Researcher: The binder covers a surface of two helices and neighbouring loops on a bacterial translation initiation factor, possibly one domain of the protein.

The target sequence is MAKLRIEKAGRGGKTVTVVDGLPRNEVFLRELLQELKRACGCGGAVRETAIELQGDLRDRVRDHLTGKGHAVKG

The starting nanobody is QVQLQESGGGLVQAGGSLRLSCAASGRTSSNLIFAWFRQTPGKEREFVAAITYPTGFTLYADSVKGRLTISRGNAKNTVSLQMNVLKPDDTAVYYCAADDNTESIYEFYWGQGTQVTVSS

This is the structural model for those sequences.
């Protein structure tokens, strides 16, 4: 189950959307990151076992993943 | 510790279909990621599709969306890749891959590969 939250990153306090609760596989996370970047039109990165996307993109990420039939919280 | 065995490859005419299967054996957990990759000579191995256990979360490369479908197989720890409307560009060795560890990020275990050849 994907879990969404907002964080403030770094000293600048930039808003990031964190997508957690994902499979712990580097290839899978990288491919999902690319899919989400295309779907949301944003920058992002894999951080250990989570995906960080630039901005408050919870609604877009939720819509994209649920549209694919995947469970999302947050 | 995971062994993977692919099957179902072969020769097919453009526009045709094939169904690949992959079975994982050895030490497996209830949390598996299966993936298919493909490789043509002289190119890097390309991601095709992935599916997770037990959730069934799927991912596809853009080049195969709508034509290839990854799904759970009939037996435990198996996956299938249904390949429809095949094109000559789909010709490649297809590799099954699996990751059976949920504690940290790991690289895939790989099968030996099965050849898919699509003739025009």
């Amino acid at each position: 189950m994907a879990k969404l939250r907002i964080e403030k990153a770094g000293r600048g306090g930039k808003t990031v959307t964190v997508v957690d609760g994902l499979p712990r596989n580097e290839v899978f996370l990288r491919e999902l990151l690319q899919e989400l970047k295309r779907a949301c039109g944003c920058g992002g990165a894999v951080r250990e076992t989570a995906i960080e996307l630039q901005g408050d993109l919870r609604d877009r990420v939720r819509d994209h993943l649920t549209g694919k039939g995947h469970a999302v919280k947050g | 510790q995971v062994q993977l065995q692919e099957s179902g490859g072969g020769l097919v005419q453009a526009g045709g279909s094939l169904r690949l299967s992959c079975a994982a054996s050895g030490r497996t957990s209830s949390n598996l990621i299966f993936a298919w990759f493909r490789q043509t000579p002289g190119k890097e191995r390309e991601f095709v599709a992935a599916i997770t256990y037990p959730t069934g979360f799927t991912l596809y490369a853009d080049s195969v969306k709508g034509r290839l479908t990854i799904s759970r197989g009939n037996a435990k720890n198996t996956v299938s890749l249904q390949m429809n409307v095949l094109k000559p560009d789909d010709t490649a060795v297809y590799y099954c891959a699996a990751d059976d560890n949920t504690e940290s990020i790991y690289e895939f275990y790989w099968g030996q590969g099965t050849q898919v050849t699509v003739s025009s």

Numbering runs sequentially along each chain, without an antibody scheme. What sits where?

Modeller: All structures and binding outcomes here are predictions, with no experiment behind them. The binder's CDR2 covers the target's Phe28, Leu32 and Leu65, while CDR1 and CDR3 meet the stretch from Pro23 to Val27. In the framework, Asp62 forms a salt bridge with the target's Arg38. Each step is compared with the incumbent, the best design so far.

Researcher: Is the Ile33→Ser + Phe57→Ser variant predicted to be the better binder?

Modeller: No, predicted far worse, so the start remains the incumbent. Ile33 in CDR1 rests on the target's Pro23 and Asn25, and Phe57 in CDR2 on its Phe28, Leu32, Leu65 and His70. The variant has no reliable pose. Two small polar serines probably leave too much nonpolar surface uncovered, though their effects cannot be separated.

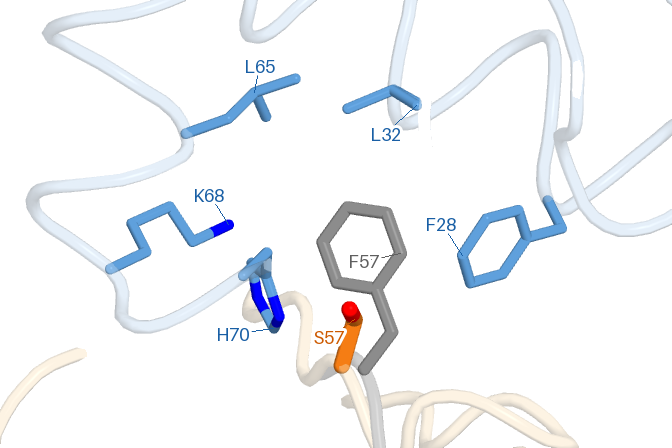
Phe57→Ser overlaid on the earlier pose near Phe28, Leu32, Leu65 and His70, with the old side chain gray, the new one orange and target residues blue. Dashes in these pictures mark polar contacts in a single prediction; only those that persist from model to model count as bonds in the text.

Researcher: Is Phe108→Trp predicted to bind the target more strongly?

Modeller: Yes, it appears stronger in the prediction and becomes the incumbent. Both rings lie against the target's Asn25 and Val27 from CDR3, but the larger indole may cover them more fully. An unfavorable approach between the binder's Lys65 and the target's Arg38, both positive, also disappears.

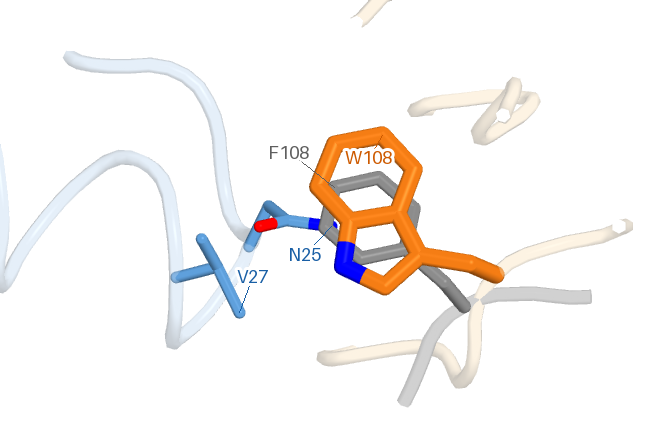
Phe108→Trp beside the target's Asn25 and Val27.

Researcher: True or false: Thr52→Leu + Thr55→Asp + Asp99→Leu would outperform the incumbent.

Modeller: False, it is predicted to underperform and is dropped. In CDR2, Leu52 adds the target's Pro23 to an existing Phe28 contact, while Asp55, like the threonine, only grazes the target near His70. In CDR3, Leu99 trades a hydrogen bond to Asn25 for packing. The binder's Ile33 also loses Asn25 and Trp108 loses Val27, which may outweigh the added contact.

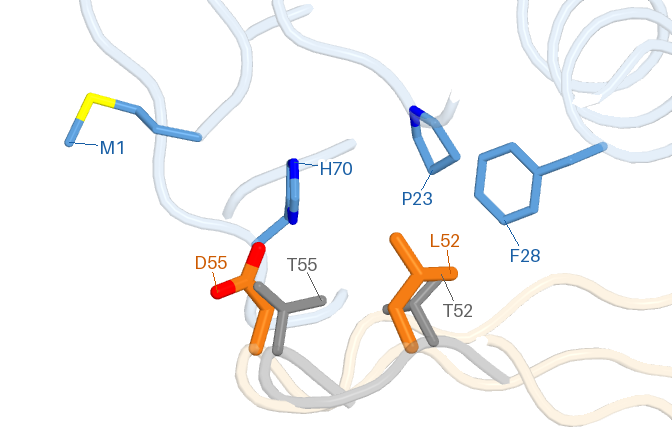
Thr52→Leu + Thr55→Asp with the target's Met1, Pro23, Phe28 and His70.

Researcher: Does Asn101→Met + Ile105→Tyr + Trp108→Met make a better binder?

Modeller: No, it is predicted far worse, and we discard it. In the incumbent's CDR3, Asn101 touches the target's Pro23 and Arg24 and hydrogen bonds to the Arg24 backbone, while Ile105 only brushes Arg24 and Glu26. No dependable pose emerges for the variant. Losing both the Asn101 amide and the Trp108 ring is a plausible cause.

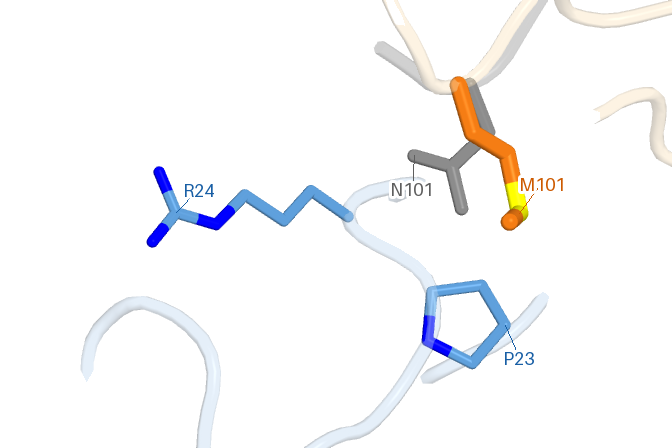
Asn101→Met overlaid on the earlier pose beside the target's Pro23 and Arg24.

Researcher: Is Trp108→Lys expected to bind more strongly?

Modeller: No, it is expected to bind more weakly, so tryptophan stays. The packing on the target's Asn25 and Val27 gives way to an uncertain pose. A flexible, charged lysine is probably a poor replacement for a broad ring against valine.

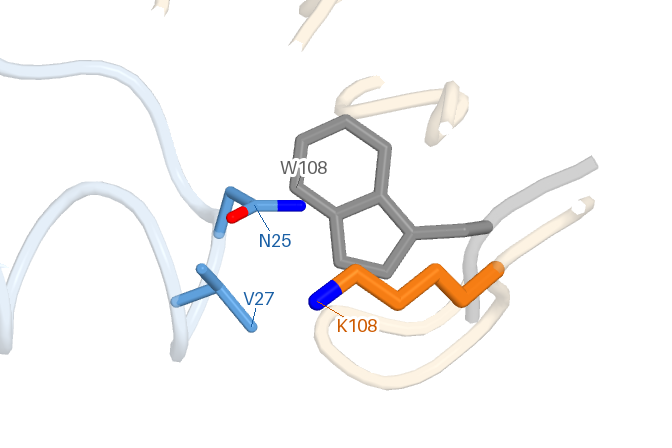
Trp108→Lys near the target's Asn25 and Val27.

Researcher: True or false: Tyr106→Pro would beat the incumbent.

Modeller: True, it is predicted to beat it and is carried forward. Tyr106 in CDR3 hardly reaches the target's Arg24, whereas proline sits against it. Proline also restricts the backbone, which may help hold the loop in a suitable shape.

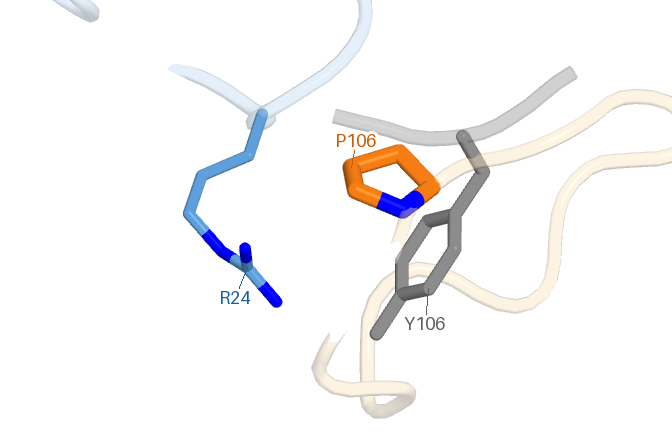
Tyr106→Pro beside the target's Arg24.

Researcher: Is Phe57→Leu + Trp108→Asp predicted to be the better binder?

Modeller: No, predicted far worse, and the incumbent stands. The variant cannot be placed with confidence. It removes the rings from both the target's Phe28 patch and its Asn25 and Val27. Leucine offers less surface and aspartate brings charge to a nonpolar contact, so either could be responsible.

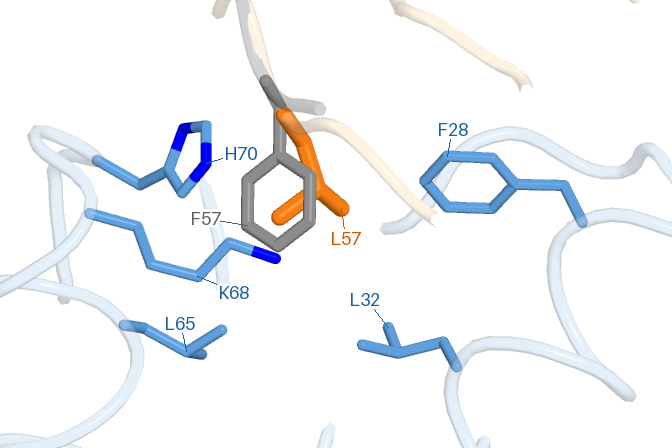
Phe57→Leu with the target's Phe28, Leu32, Leu65, Lys68 and His70.

Researcher: Would Ile33→Gln strengthen binding?

Modeller: No, predicted binding is much weaker, so isoleucine stays. In the incumbent it contacts the target's Pro23, Asn25 and Phe28, while glutamine yields no trustworthy pose. This lone substitution suggests that a polar amide is poorly tolerated beside the proline and phenylalanine rings.

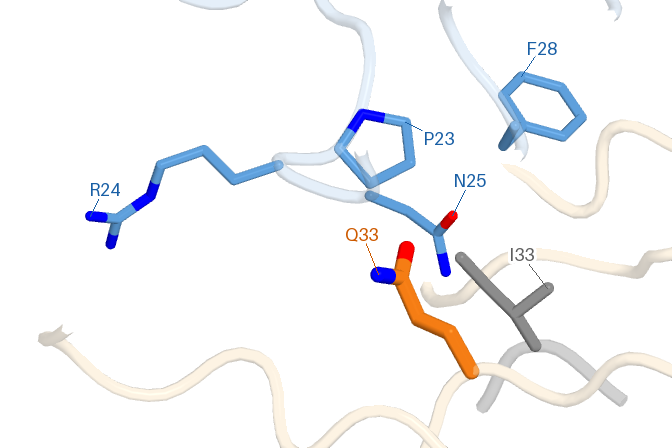
Ile33→Gln near the target's Pro23, Arg24, Asn25 and Phe28.

Researcher: True or false: Asn101→Gly would outperform the incumbent.

Modeller: False, it is expected to underperform and is set aside. Asparagine touches the target's Pro23 and hydrogen bonds to the Arg24 backbone, while glycine holds no lasting contact and may loosen the loop. The binder's Asp62 also stops packing against Arg38.

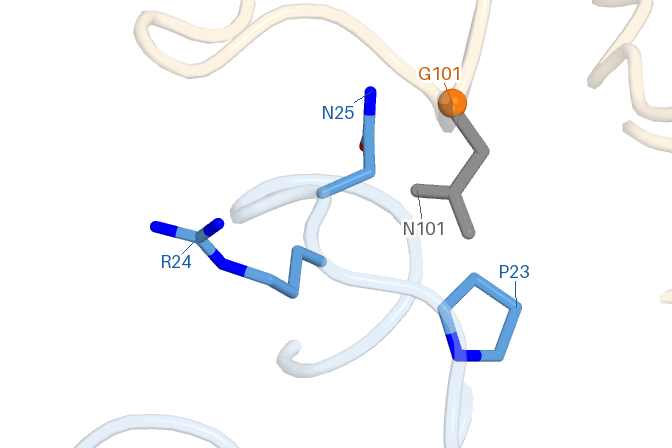
Asn101→Gly near the target's Pro23, Arg24 and Asn25.

Researcher: Is Glu103→Gln the better binder in the prediction?

Modeller: No, predicted comparable, so glutamate stays. This CDR3 position loses a backbone hydrogen bond to the target's Arg24, and the binder's Pro106 no longer rests on that arginine. Apparently neither contact, nor the negative charge, is essential.

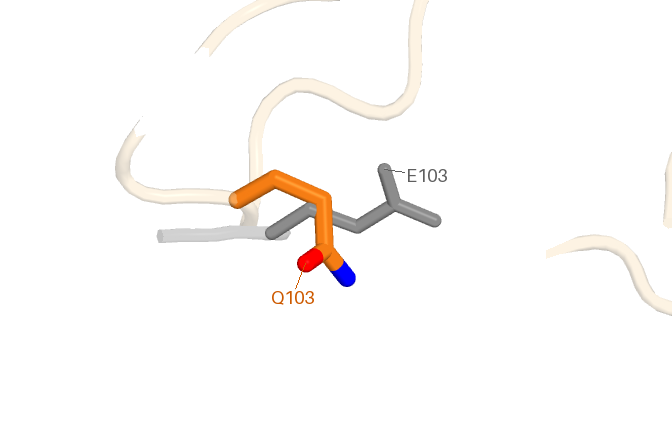
Glu103→Gln, with no target residue near enough to be drawn.

Researcher: Is Phe57→Tyr predicted to bind more strongly?

Modeller: No, it appears comparable in the prediction, and we keep phenylalanine. Tyrosine preserves the ring's four target contacts, adds Lys68 and hydrogen bonds to Glu35. Meanwhile the binder's Asp62 and Pro106 lose their packing on Arg38 and Arg24. Those losses, or the cost of taking a hydroxyl out of water, may cancel the gain.

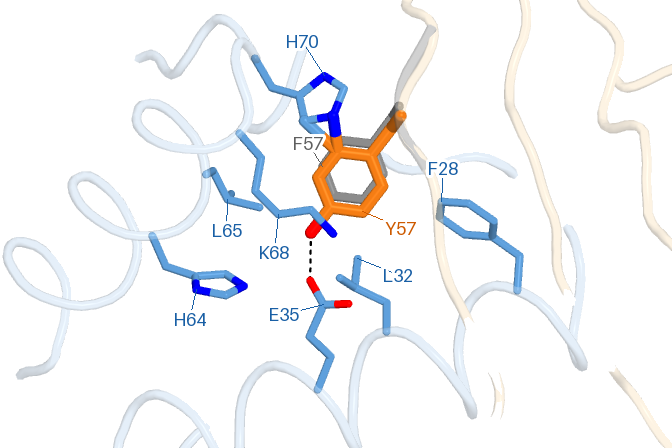
Phe57→Tyr among the target's Phe28, Leu32, Glu35, Leu65, Lys68 and His70.

Researcher: True or false: Ile33→Met + Thr52→Asn + Asp99→Leu would do better than the incumbent.

Modeller: False, it is predicted to do far worse and is dropped. The incumbent's Ile33 and Thr52 both touch the target's Phe28, and Asp99 hydrogen bonds to Asn25. With the variant's pose unresolved, I can only suggest that flexible methionine and polar asparagine fit poorly around Phe28.

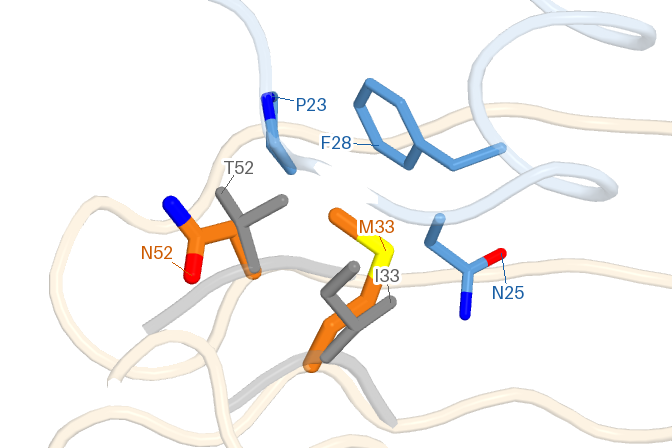
Ile33→Met + Thr52→Asn overlaid on the earlier pose near the target's Pro23, Asn25 and Phe28.

Researcher: Is Leu59→Phe predicted to be an improvement?

Modeller: No, predicted far worse, so leucine stays. From CDR2 it lies against the target's Phe28, Glu31 and Leu32, and phenylalanine gives no convincing pose. Both are hydrophobic, which suggests that the ring is too bulky for the space against this helix.

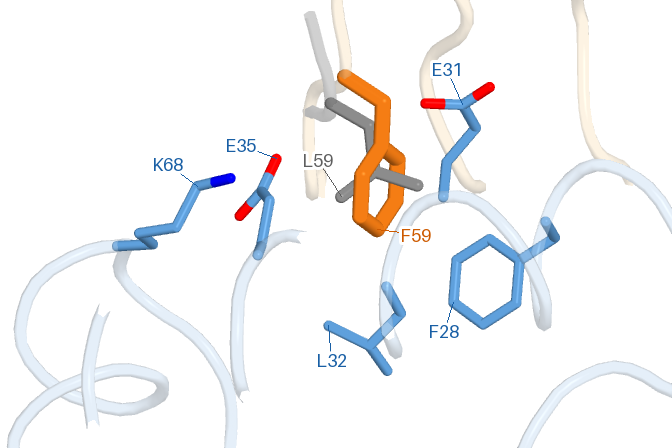
Leu59→Phe near the target's Phe28, Glu31, Leu32, Glu35 and Lys68.

Researcher: And is Leu59→Gln expected to bind more strongly?

Modeller: No, it is expected to bind far more weakly and is also discarded. Again the placement is uncertain. Glutamine is near leucine in size, so the likelier problem is a polar group against the target's Phe28 and Leu32.

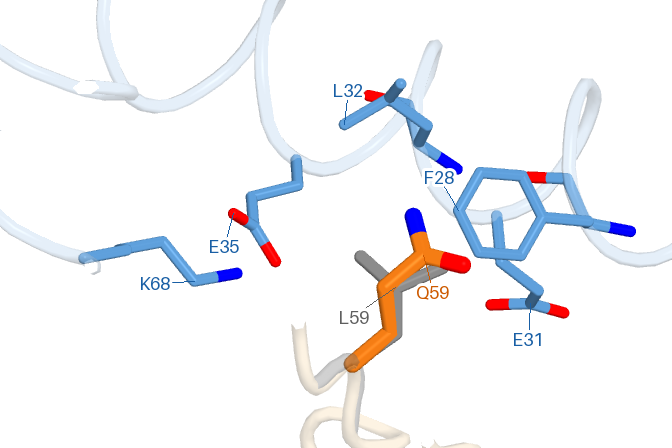
Leu59→Gln overlaid on the earlier pose near the target's Phe28, Glu31 and Leu32.

Researcher: True or false: Leu59→Ile + Asp99→Leu + Glu103→Arg would outperform the incumbent.

Modeller: False, it is predicted to fall far short, leaving the incumbent unchanged. No reliable pose remains. Isoleucine reshapes the contact with the target's Phe28 and Leu32, Leu99 cannot reproduce aspartate's hydrogen bond to Asn25, and Arg103 may be repelled by the target's Arg24. None can be singled out.

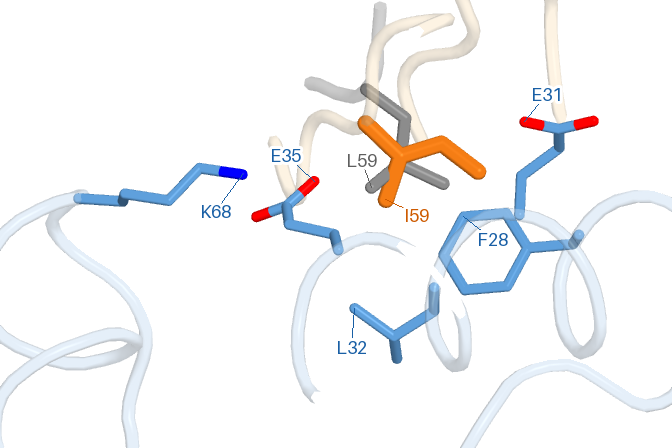
Leu59→Ile near the target's Phe28, Glu31, Leu32, Glu35 and Lys68.

Researcher: Is Ile33→Leu + Leu59→Val predicted to be the better binder?

Modeller: Yes, predicted better, and it becomes the incumbent. Leu33 keeps the target's Asn25 and Phe28 but gives up Pro23, while Val59 retains all three of leucine's partners. The binder's Thr52 picks up Pro23, and Thr58 gains a backbone hydrogen bond to His70, although Phe37, Asn101 and Glu103 each lose a contact. The pair may let CDR2 settle more snugly while keeping both positions nonpolar.

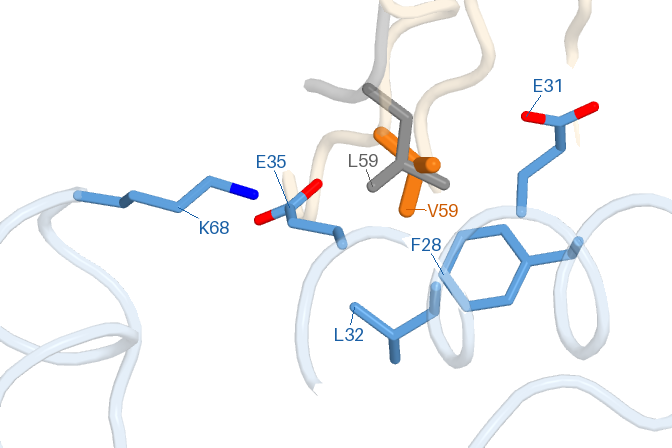
Leu59→Val with the target's Phe28, Glu31, Leu32, Glu35 and Lys68.

Researcher: Would Gly56→Asp + Phe57→Leu + Val59→Thr bind more strongly?

Modeller: No, predicted binding is far weaker, so none is kept. The incumbent's Gly56 skims the target's His70, while Phe57 and Val59 cover Phe28 and Leu32. The variant finds no credible pose. Replacing a flexible glycine, removing a ring and adding a hydroxyl could each disturb this part of CDR2.

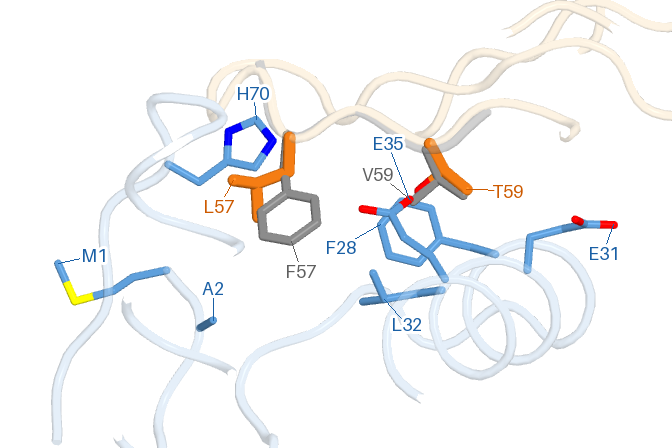
Val59→Thr + Phe57→Leu overlaid on the earlier pose near the target's Phe28, Glu31, Leu32 and His70.

Researcher: True or false: Trp108→Gly would beat the incumbent.

Modeller: False, it is predicted to underperform, and tryptophan stays. Glycine has no side chain to reach the target's Asn25 and Val27 and makes no stable contact. This supports the idea that the ring's surface matters.

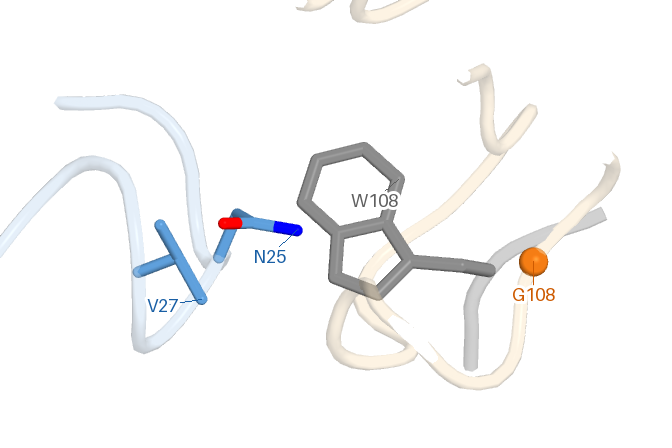
Trp108→Gly near the target's Asn25 and Val27.

Researcher: Is Tyr53→Met + Thr58→Asp + Asp99→Tyr predicted to be the better binder?

Modeller: Yes, predicted better, and all three are carried forward. Position 53 in CDR2 has no consistent target contact with either residue. Asp58 keeps the backbone hydrogen bond to the target's Lys68, adds a salt bridge to it and still hydrogen bonds to His70. Tyr99 packs against Asn25 where aspartate had a hydrogen bond, and the binder's Asn101 gains packing on Arg24. The charge pairing is an appealing explanation, but no variant isolates it.

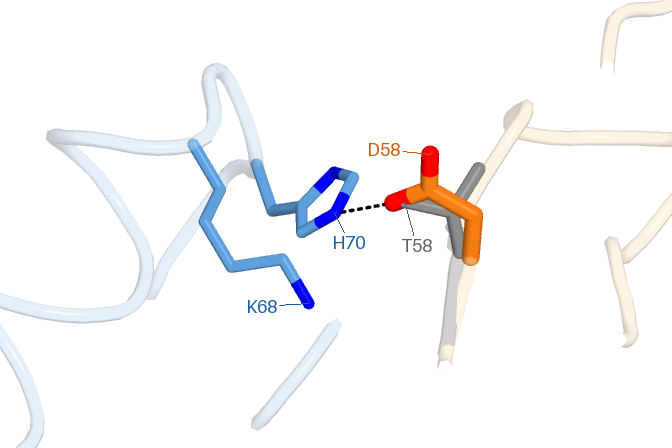
Thr58→Asp beside the target's Lys68 and His70.

Researcher: Which design comes out best overall?

Modeller: That one, predicted to bind far better than the start, with a confidently modelled interface. It carries Ile33→Leu + Tyr53→Met + Thr58→Asp + Leu59→Val + Asp99→Tyr + Tyr106→Pro + Phe108→Trp.

Its sequence is QVQLQESGGGLVQAGGSLRLSCAASGRTSSNLLFAWFRQTPGKEREFVAAITMPTGFDVYADSVKGRLTISRGNAKNTVSLQMNVLKPDDTAVYYCAAYDNTESIPEWYWGQGTQVTVSS

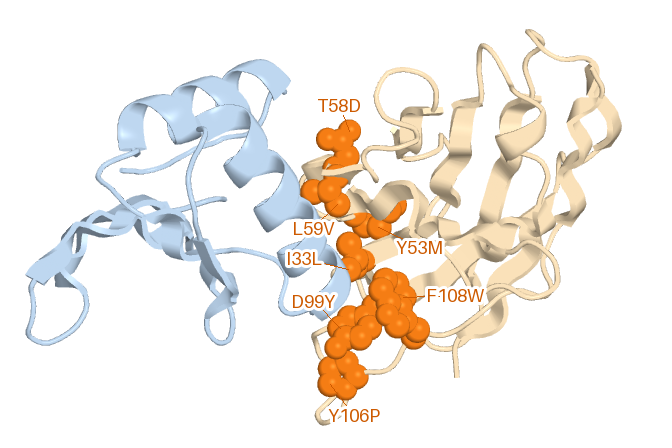
The final complex, with the target pale blue, the binder pale orange and side chains that differ from the start as orange spheres.

Researcher: What does this target want from a binder?

Modeller: The predictions favor closely fitted nonpolar side chains around the target's Phe28 and Leu32. That means an aromatic ring at binder position 57, phenylalanine or tyrosine, and aliphatic residues at 33 and 59, with leucine and valine the best pair tried. Over the target's Asn25 and Val27 they favor tryptophan at 108, and near Arg24, asparagine at 101 and proline at 106.

At the rim, the best design pairs the binder's Asp58 and Asp62 with the target's Lys68 and Arg38, and lays Tyr99 on Asn25, though none of these is tested alone. The predictions argue against glutamine at 33 or 59, a bulky ring at 59, lysine or glycine at 108, and glycine at 101. Every variant lacking the ring at 57 or carrying leucine at 99 also fares worse, although always alongside other substitutions.